# Substitutions in a minibinder against an ArsR-type helix-turn-helix protein

The target is an HTH arsR-type domain-containing protein from Bacteriovoracales.

Target sequence: MNSEILEKAPIVANILKTLSHEGRLKILCFLIDGEKSVSELETLTQLSQSQLSQYLKKFESMDFVKVRKEGKWSLYSIKSKQLIDLMKSLQRIYCS

Starting binder sequence: QRVTTEDFDFGDLRVRQRVRDGIVVLAILPRGIEPGDVSNSWLLATIEADGETGRVRIRLSSSFSRSDLTDADLEALRARALRIAREALR

Computed backbone of the complex, before any changes:
């Protein structure tokens, strides 16, 4: 048995639990192509400002996303390569 | 500070405009797609304008190259975004 699989199960389970929410999934879908500002994400997801802020804060705390400052803009992008690969796989499987 | 949202047709495009704190975002979609139905595969571009600095950022999505979105459309929408952003600051 590969002991690495047993060691990774809690990490993977936490990722999947985080992704099991429509609002959080929408944000990550729009970040597959690259960074977006908070204003862009509000416009694209139609989430309330408080919901978006809450989800982005959660993603930051999990090291799922990173933020880059440019003037007034906060630009979010997916930090984790594993998360990018997972999101692209989901997109390939379920979206045309 | 004011937040406004407006959806409109622009030729063969559908555009969502959001204005907040002198920042304007236009999300550009094919005509017939409502912004609430937006997915990454339908988004053609975003345009974001800052009325204070006059800076405009255009982001083309992966779907842009397969779209009818022209450079003329982009320029017209860029000018609209900046004008509205500046007007919002008064």
């Amino acid at each position: 048995m590969n002991s690495e699989i047993l060691e990774k199960a809690p990490i993977v389970a936490n990722i999947l639990k985080t992704l099991s929410h429509e609002g959080r999934l929408k944000i990550l879908c729009f970040l597959i192509d690259g960074e977006k500002s908070v204003s862009e994400l509000e416009t694209l997801t139609q989430l309330s400002q408080s919901q978006l802020s809450q989800y982005l804060k959660k993603f930051e705390s999990m090291d799922f996303v990173k933020v880059r400052k440019e003037g007034k803009w906060s630009l979010y992008s997916i930090k984790s390569k594993q998360l990018i690969d997972l999101m692209k796989s989901l997109q390939r499987i379920y979206c045309s | 500070q004011r937040v406004t949202t407006e959806d409109f047709d622009f030729g063969d495009l559908r555009v969502r405009q959001r204005v907040r704190d002198g920042i304007v975002v236009l999300a550009i979609l094919p005509r017939g797609i409502e912004p609430g139905d937006v997915s990454n595969s339908w988004l053609l571009a975003t345009i974001e304008a800052d009325g204070e600095t006059g800076r405009v950022r255009i982001r083309l999505s992966s779907s842009f190259s397969r779209s009818d979105l022209t450079d003329a459309d982009l320029e017209a929408l860029r000018a609209r975004a900046l004008r509205i952003a500046r007007e919002a600051l008064r």

Nothing here was measured: every structure and every effect on binding is a computed prediction.

1. In the starting binder, R20 pairs with target E42 and hydrogen-bonds to Q49. Binder E48 hydrogen-bonds to target S37 and W73, and binder R59 forms salt bridges with target E35 and E40. Would R20L+E48T+R59H be a predicted gain or loss for binding? A loss. T48 still rests against target W73, but L20 and H59 only graze the target. The missing polar bonds probably account for the drop, though no single substitution can be blamed.

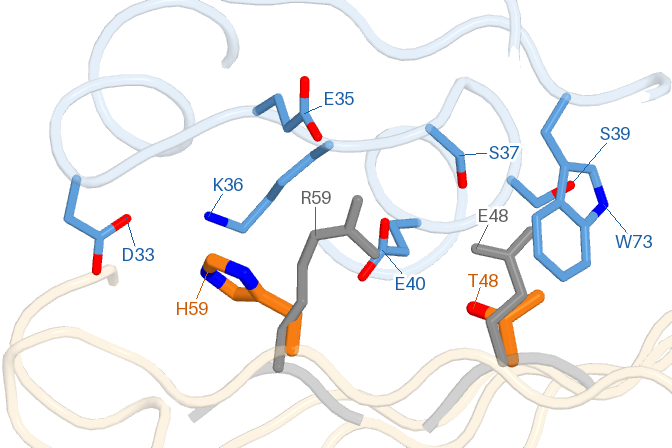
R59H and E48T near target E35, S37, E40 and W73, with old side chains gray, new ones orange and target residues blue. Throughout, dashed lines are the polar contacts of just the one model drawn; a bond that most other predictions lack is treated as absent in the text.

2. Binder V25 sits on a strand against target S39, E40 and T43, loop residue L43 meets target L44, and R59 pairs with target E35 and E40. With V25T+L43Q+R59I, would the binder be predicted to hold on more firmly? No, far less firmly. The complex cannot be modelled reliably. Making nonpolar contacts polar while removing a charge partner for the target's glutamates plausibly costs too much.

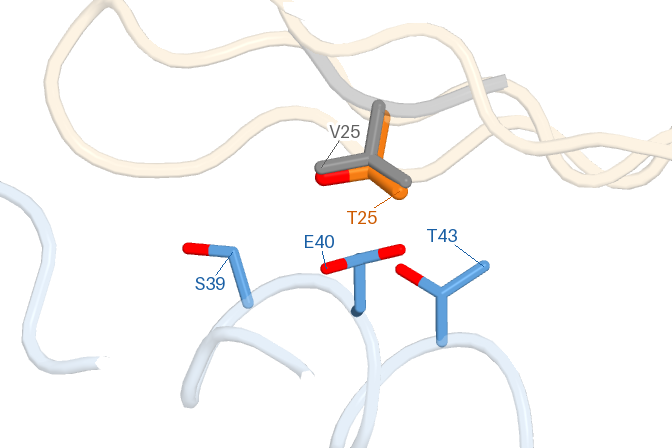
V25T beside target S39, E40 and T43.

3. Binder R18 lies against target E42 and T43, while N40, in a loop, touches target F30 and hydrogen-bonds to D33. Say whether R18V+N40P raises predicted binding. It doesn't; binding is flat. V18 keeps only target T43, and P40 gives up the hydrogen bond but meets target C29 and F30. The substitutions may each be neutral, or may cancel.

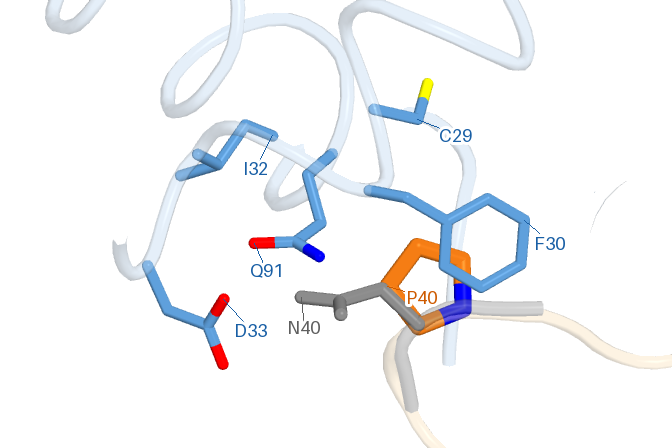
N40P near target C29, F30 and D33.

4. Binder V25 contacts the target's helix at S39, E40 and T43, and R59 bridges to target E35 and E40. Is the V25E+R59T variant predicted to bind worse than the running best? Yes, much worse. No dependable binding arrangement emerges. Adding a negative charge and removing a positive one, both beside target E40, is likely to make this acidic surface repel the binder.

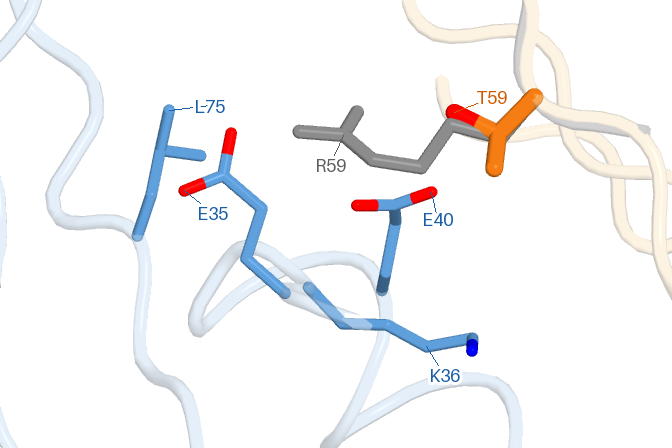
R59T near target E35, K36 and E40, with the variant superimposed on the earlier design's pose.

5. Binder V24 has no lasting contact with the target, and N40 engages target F30 and D33. For predicted binding, is V24A+N40P an upgrade or a downgrade? An upgrade, and it becomes the running best. A24 also stays clear of the target, while P40 lies against target C29 and F30. Proline's nonpolar ring may suit that patch and stiffen the loop. However, N40P brought no net gain alongside R18V, so an indirect effect of V24A could matter too.

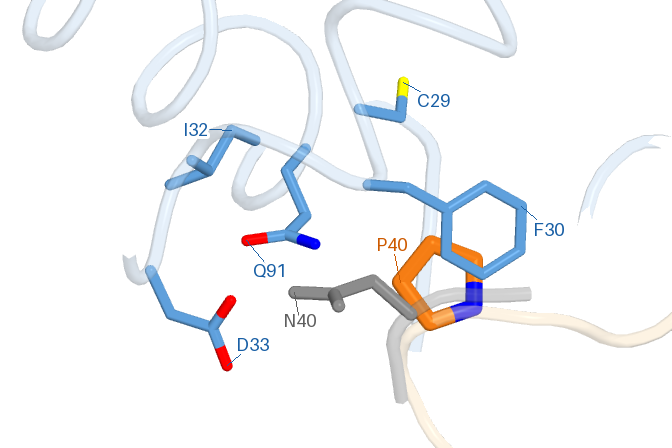
N40P with target C29, F30, I32 and D33.

6. Binder S39 brushes target F30, and binder D50 forms a salt bridge with target K72. Would S39V+D50W be a gain or a loss in modelled binding? A loss. W50 leans on target K72 and W73, V39 makes no persistent contact, and binder P40 slips off target F30. The added aromatic surface apparently fails to repay the lost salt bridge and loop contact.

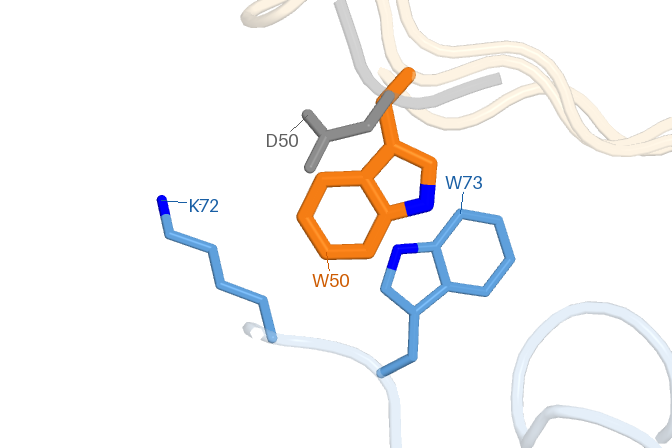
D50W beside target K72 and W73.

7. In the running best, R18 touches target T43 and pairs with E42, G36 skims target Q46, and P40 covers target C29 and F30. Would R18V+G36S+P40N give a firmer predicted hold? No, a weaker one. V18 loses the salt bridge, S36 still only skims target Q46, and N40 keeps the proline's neighbors. Binder P35 gains a backbone hydrogen bond to target Q46. The lost charge pair or a looser loop may outweigh that bond.

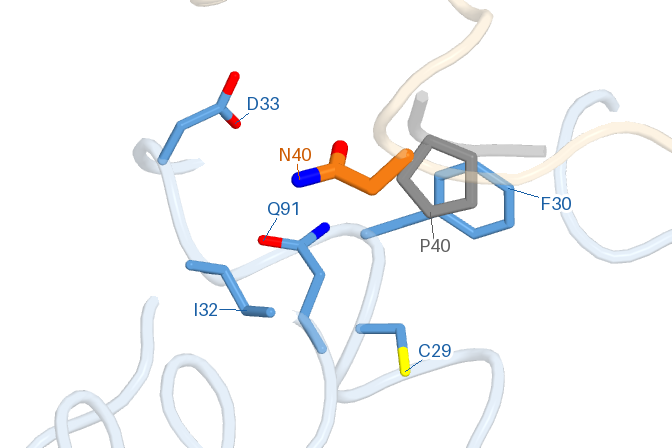
P40N near target C29, F30 and D33.

8. Binder R16 touches target T43 and hydrogen-bonds to Q46, and its strand neighbor R18 meets target E42 and T43. Say whether R16H+R18V raises predicted binding. It doesn't; binding is about level, and neither is kept. Both shorter side chains retain only target T43, while the backbone of binder P35 bonds to target Q46. That bond may compensate, and neither arginine appears indispensable.

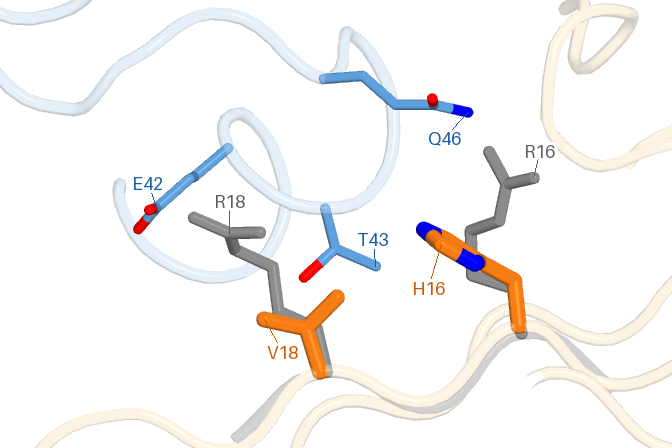
R18V and R16H beside target E42, T43 and Q46.

9. Binder R20 engages target E42 and Q49. Binder E48 hydrogen-bonds to target S37 and W73, despite lying near the like-charged target E40. Is R20H+E48R expected to bind worse than the running best? Yes, far worse. The model finds no trustworthy placement for the binder. Charge reversal looks attractive beside target E40, but arginine cannot accept hydrogen bonds as glutamate does and may crowd binder R57 and R59. Losing R20 could also contribute.

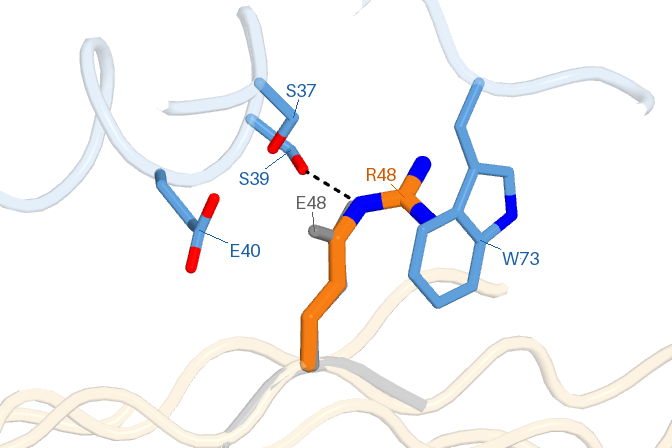
E48R near target S37, S39, E40 and W73.

10. Binder V25 fits against target S39, E40 and T43, and binder P40 against target C29 and F30. For modelled binding, is V25L+P40G an upgrade or a downgrade? A large downgrade. The binder's position on the target becomes uncertain. Leucine may be too long for the valine's site, and glycine removes the proline's ring and restraint, so either could be responsible.

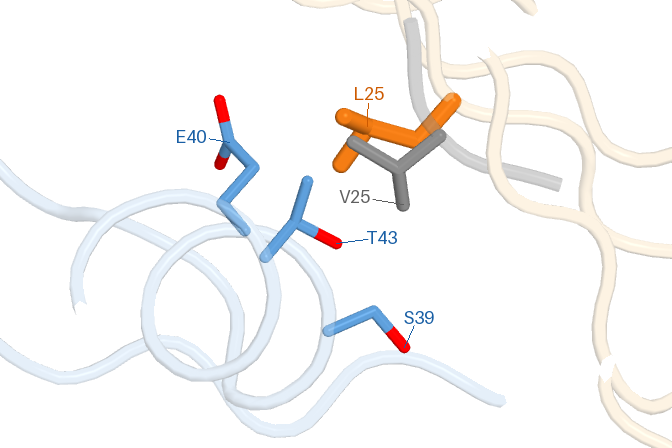
V25L beside target S39, E40 and T43.

11. Binder I23 lightly touches target S39, K72 and W73, while V25, on the same strand, meets target S39, E40 and T43. Would I23L+V25M be a predicted gain or loss? A heavy loss. L23 grazes only target K72, and M25 keeps target E40 and T43 but loses S39. Binder E48 gains a hydrogen bond to target S39, and binder D50 reaches target W73. These contacts hardly explain so large a drop, but both substitutions remove β-branched residues, which favor strands.

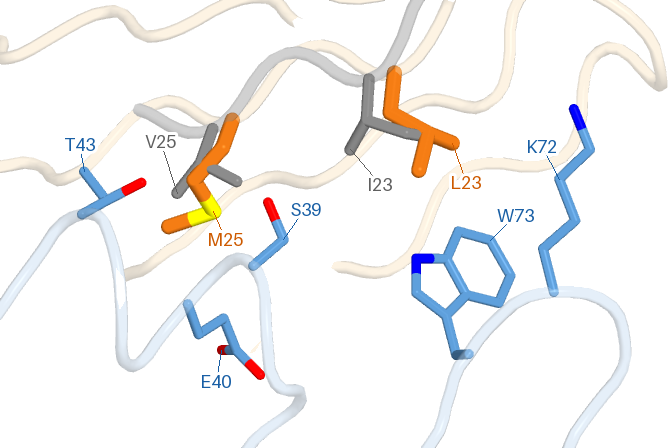
V25M and I23L near target S39, E40, T43, K72 and W73.

12. Binder R16 contacts target T43 and Q46. In the binder's loop, G36 skims target Q46 and V38 rests on target F30. With R16H+G36A+V38L, is the binder expected to grip more firmly? Yes, more firmly, and this becomes the running best. H16 keeps target T43, A36 still skims Q46, and L38 now meets target L44. The backbone of binder P35 bonds to target Q46. That bond also appeared in variants 7 and 8 without a gain, so the leucine contact or a steadier loop seems the likelier cause.

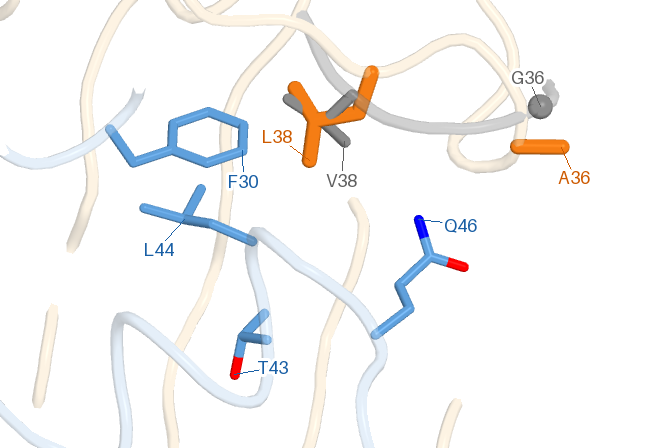
V38L and G36A near target F30, T43, L44 and Q46.

13. Binder I23 now lies against target K72, and P40 against target C29 and F30. Say whether I23E+P40E raises predicted binding. It doesn't; it lowers it sharply. E23 hydrogen-bonds to target S39 instead of resting on K72. The binder's new E40 keeps target F30 but loses C29 and approaches the acidic target D33. Binder R57 reaches target L75, while binder T46 loses its snug fit against target E40. Charge repulsion and lost nonpolar contact are plausible causes.

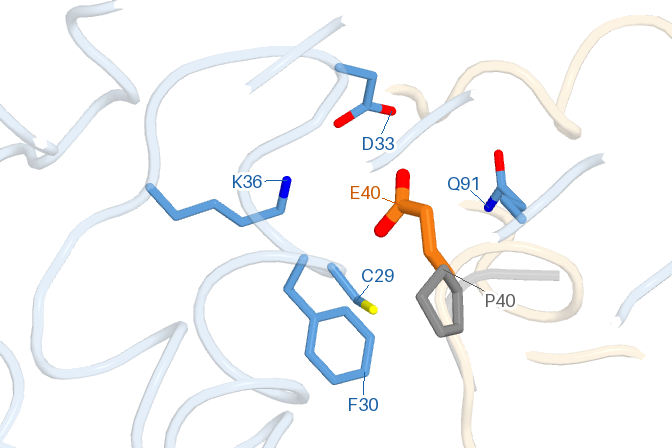
P40E near target C29, F30 and D33.

14. Binder H16 touches target T43, and I23 touches target K72. Is H16F+I23L predicted to bind worse than the running best? Yes, it is worse. F16 reaches target T43 and Q46, L23 keeps target K72, and binder R20 loses contact with target Q49. These modest shifts leave the cause unclear. Both variants containing I23L fare poorly, which tentatively favors isoleucine.

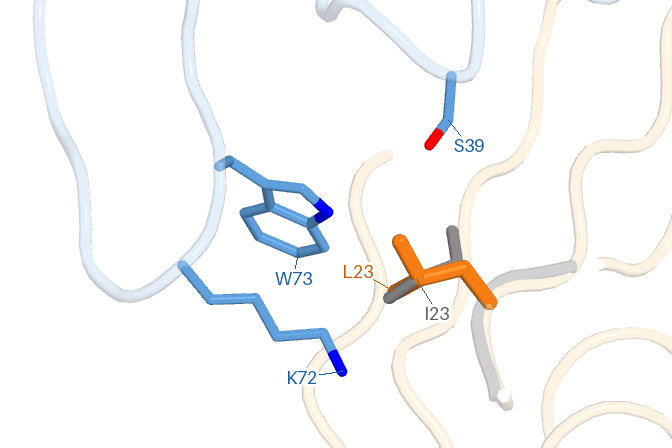
I23L near target S39, K72 and W73.

15. Binder H16 meets target T43, while R59 lies along target E35 and E40, bonding to the backbone of the first and the charge of the second. For predicted binding, is H16Q+R59K an upgrade or a downgrade? A steep downgrade. K59 keeps those bonds but fits less closely against target E35, and Q16 only grazes target T43. Binder W42 gains target F30 and L44, but binder P35, L38 and T46 lose contacts with target Q46, L44 and E40, respectively. The interface seems to shift, so keeping the charge at position 59 is no guarantee.

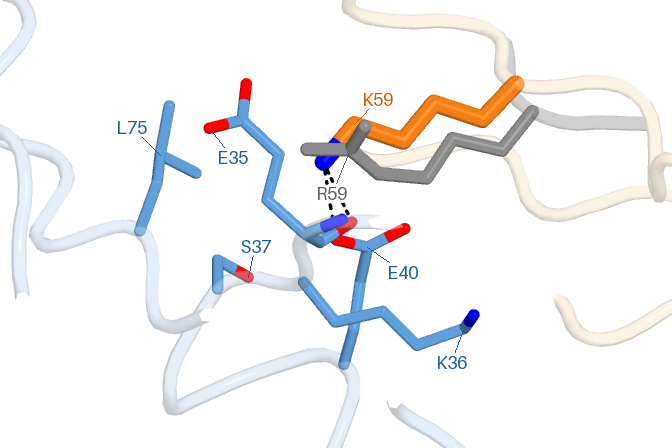
R59K near target E35, K36 and E40.

16. Binder R20 engages target E42 and Q49, E48 bonds to target S37 and W73, and S61 brushes target D33. Would R20H+E48V+S61Q be a gain or a loss in computed binding? A loss. H20 scarcely reaches its partners, V48 touches target E40 and W73 without hydrogen bonds, and binder R55 loses target W73. Binder Q61 and S62 gain hydrogen bonds to target K36 and D33, respectively. These loop bonds apparently cannot replace those lost from the strands.

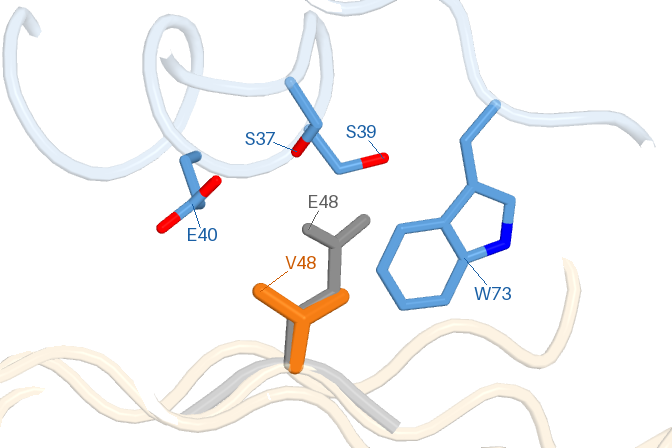
E48V near target S37, S39, E40 and W73.

17. Binder H16 touches target T43, R55 pairs with target E70 and lies against W73, and R59 binds target E35 and E40. Would H16M+R55F+R59L give a firmer predicted hold? No, a weaker one. M16 moves to target Q46, F55 keeps only target W73, and L59 makes glancing contacts. Binder R57 switches from target E70 to E40 and reaches target L75. Target E70 thus loses its arginine partners, which probably contributes to the decline.

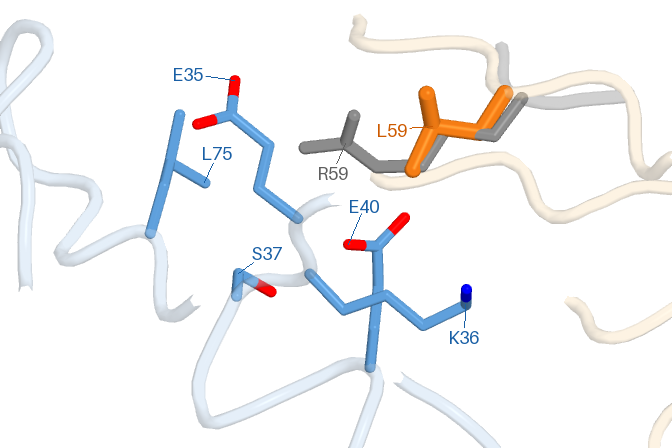
R59L near target E35, K36, E40 and L75.

The best design overall is variant 12, which carries R16H+V24A+G36A+V38L+N40P. It is predicted to bind far better than the start, with a confidently modelled interface.

Final binder sequence: QRVTTEDFDFGDLRVHQRVRDGIAVLAILPRGIEPADLSPSWLLATIEADGETGRVRIRLSSSFSRSDLTDADLEALRARALRIAREALR

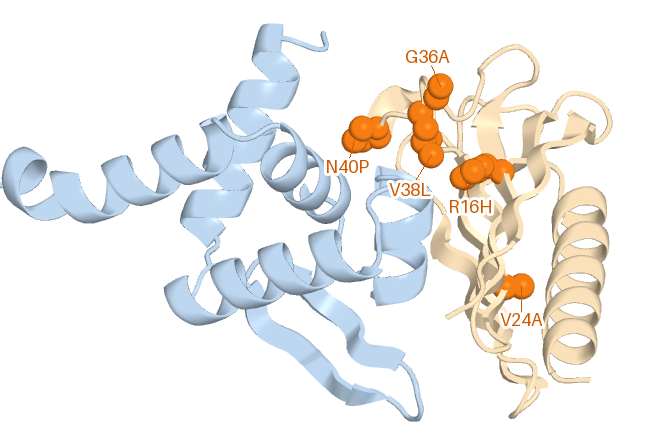
The final complex, with the target pale blue, the binder pale orange and side chains that differ from the start shown as orange spheres.

Because substitutions always came in groups, the preferences at individual positions are inferences. Along the binder's strands, the predictions favor arginines facing the target's glutamates: R20 at E42, R59 at E35 and E40, and R55 and R57 at E70 and the neighboring W73. They also favor binder E48 as a hydrogen-bond partner for target S37 and W73. Binder T46 bonds to target E40, and binder E52 pairs with target K72, though neither was varied. Positions 16 and 18 are more forgiving, with histidine and valine tolerated against target T43.

The predictions also favor β-branched nonpolar residues at binder positions 23 and 25, against target K72 and the S39, E40 and T43 patch, respectively. Every variant replacing V25 is predicted to bind far worse. In the binder's loop, the favored arrangement puts P40 on target C29 and F30, and L38 and L43 on target L44. The changes to avoid are longer or polar side chains at binder position 25, acidic residues at 23 or 40, glycine at 40, and replacing R20, E48 or R59, even with lysine in the last case.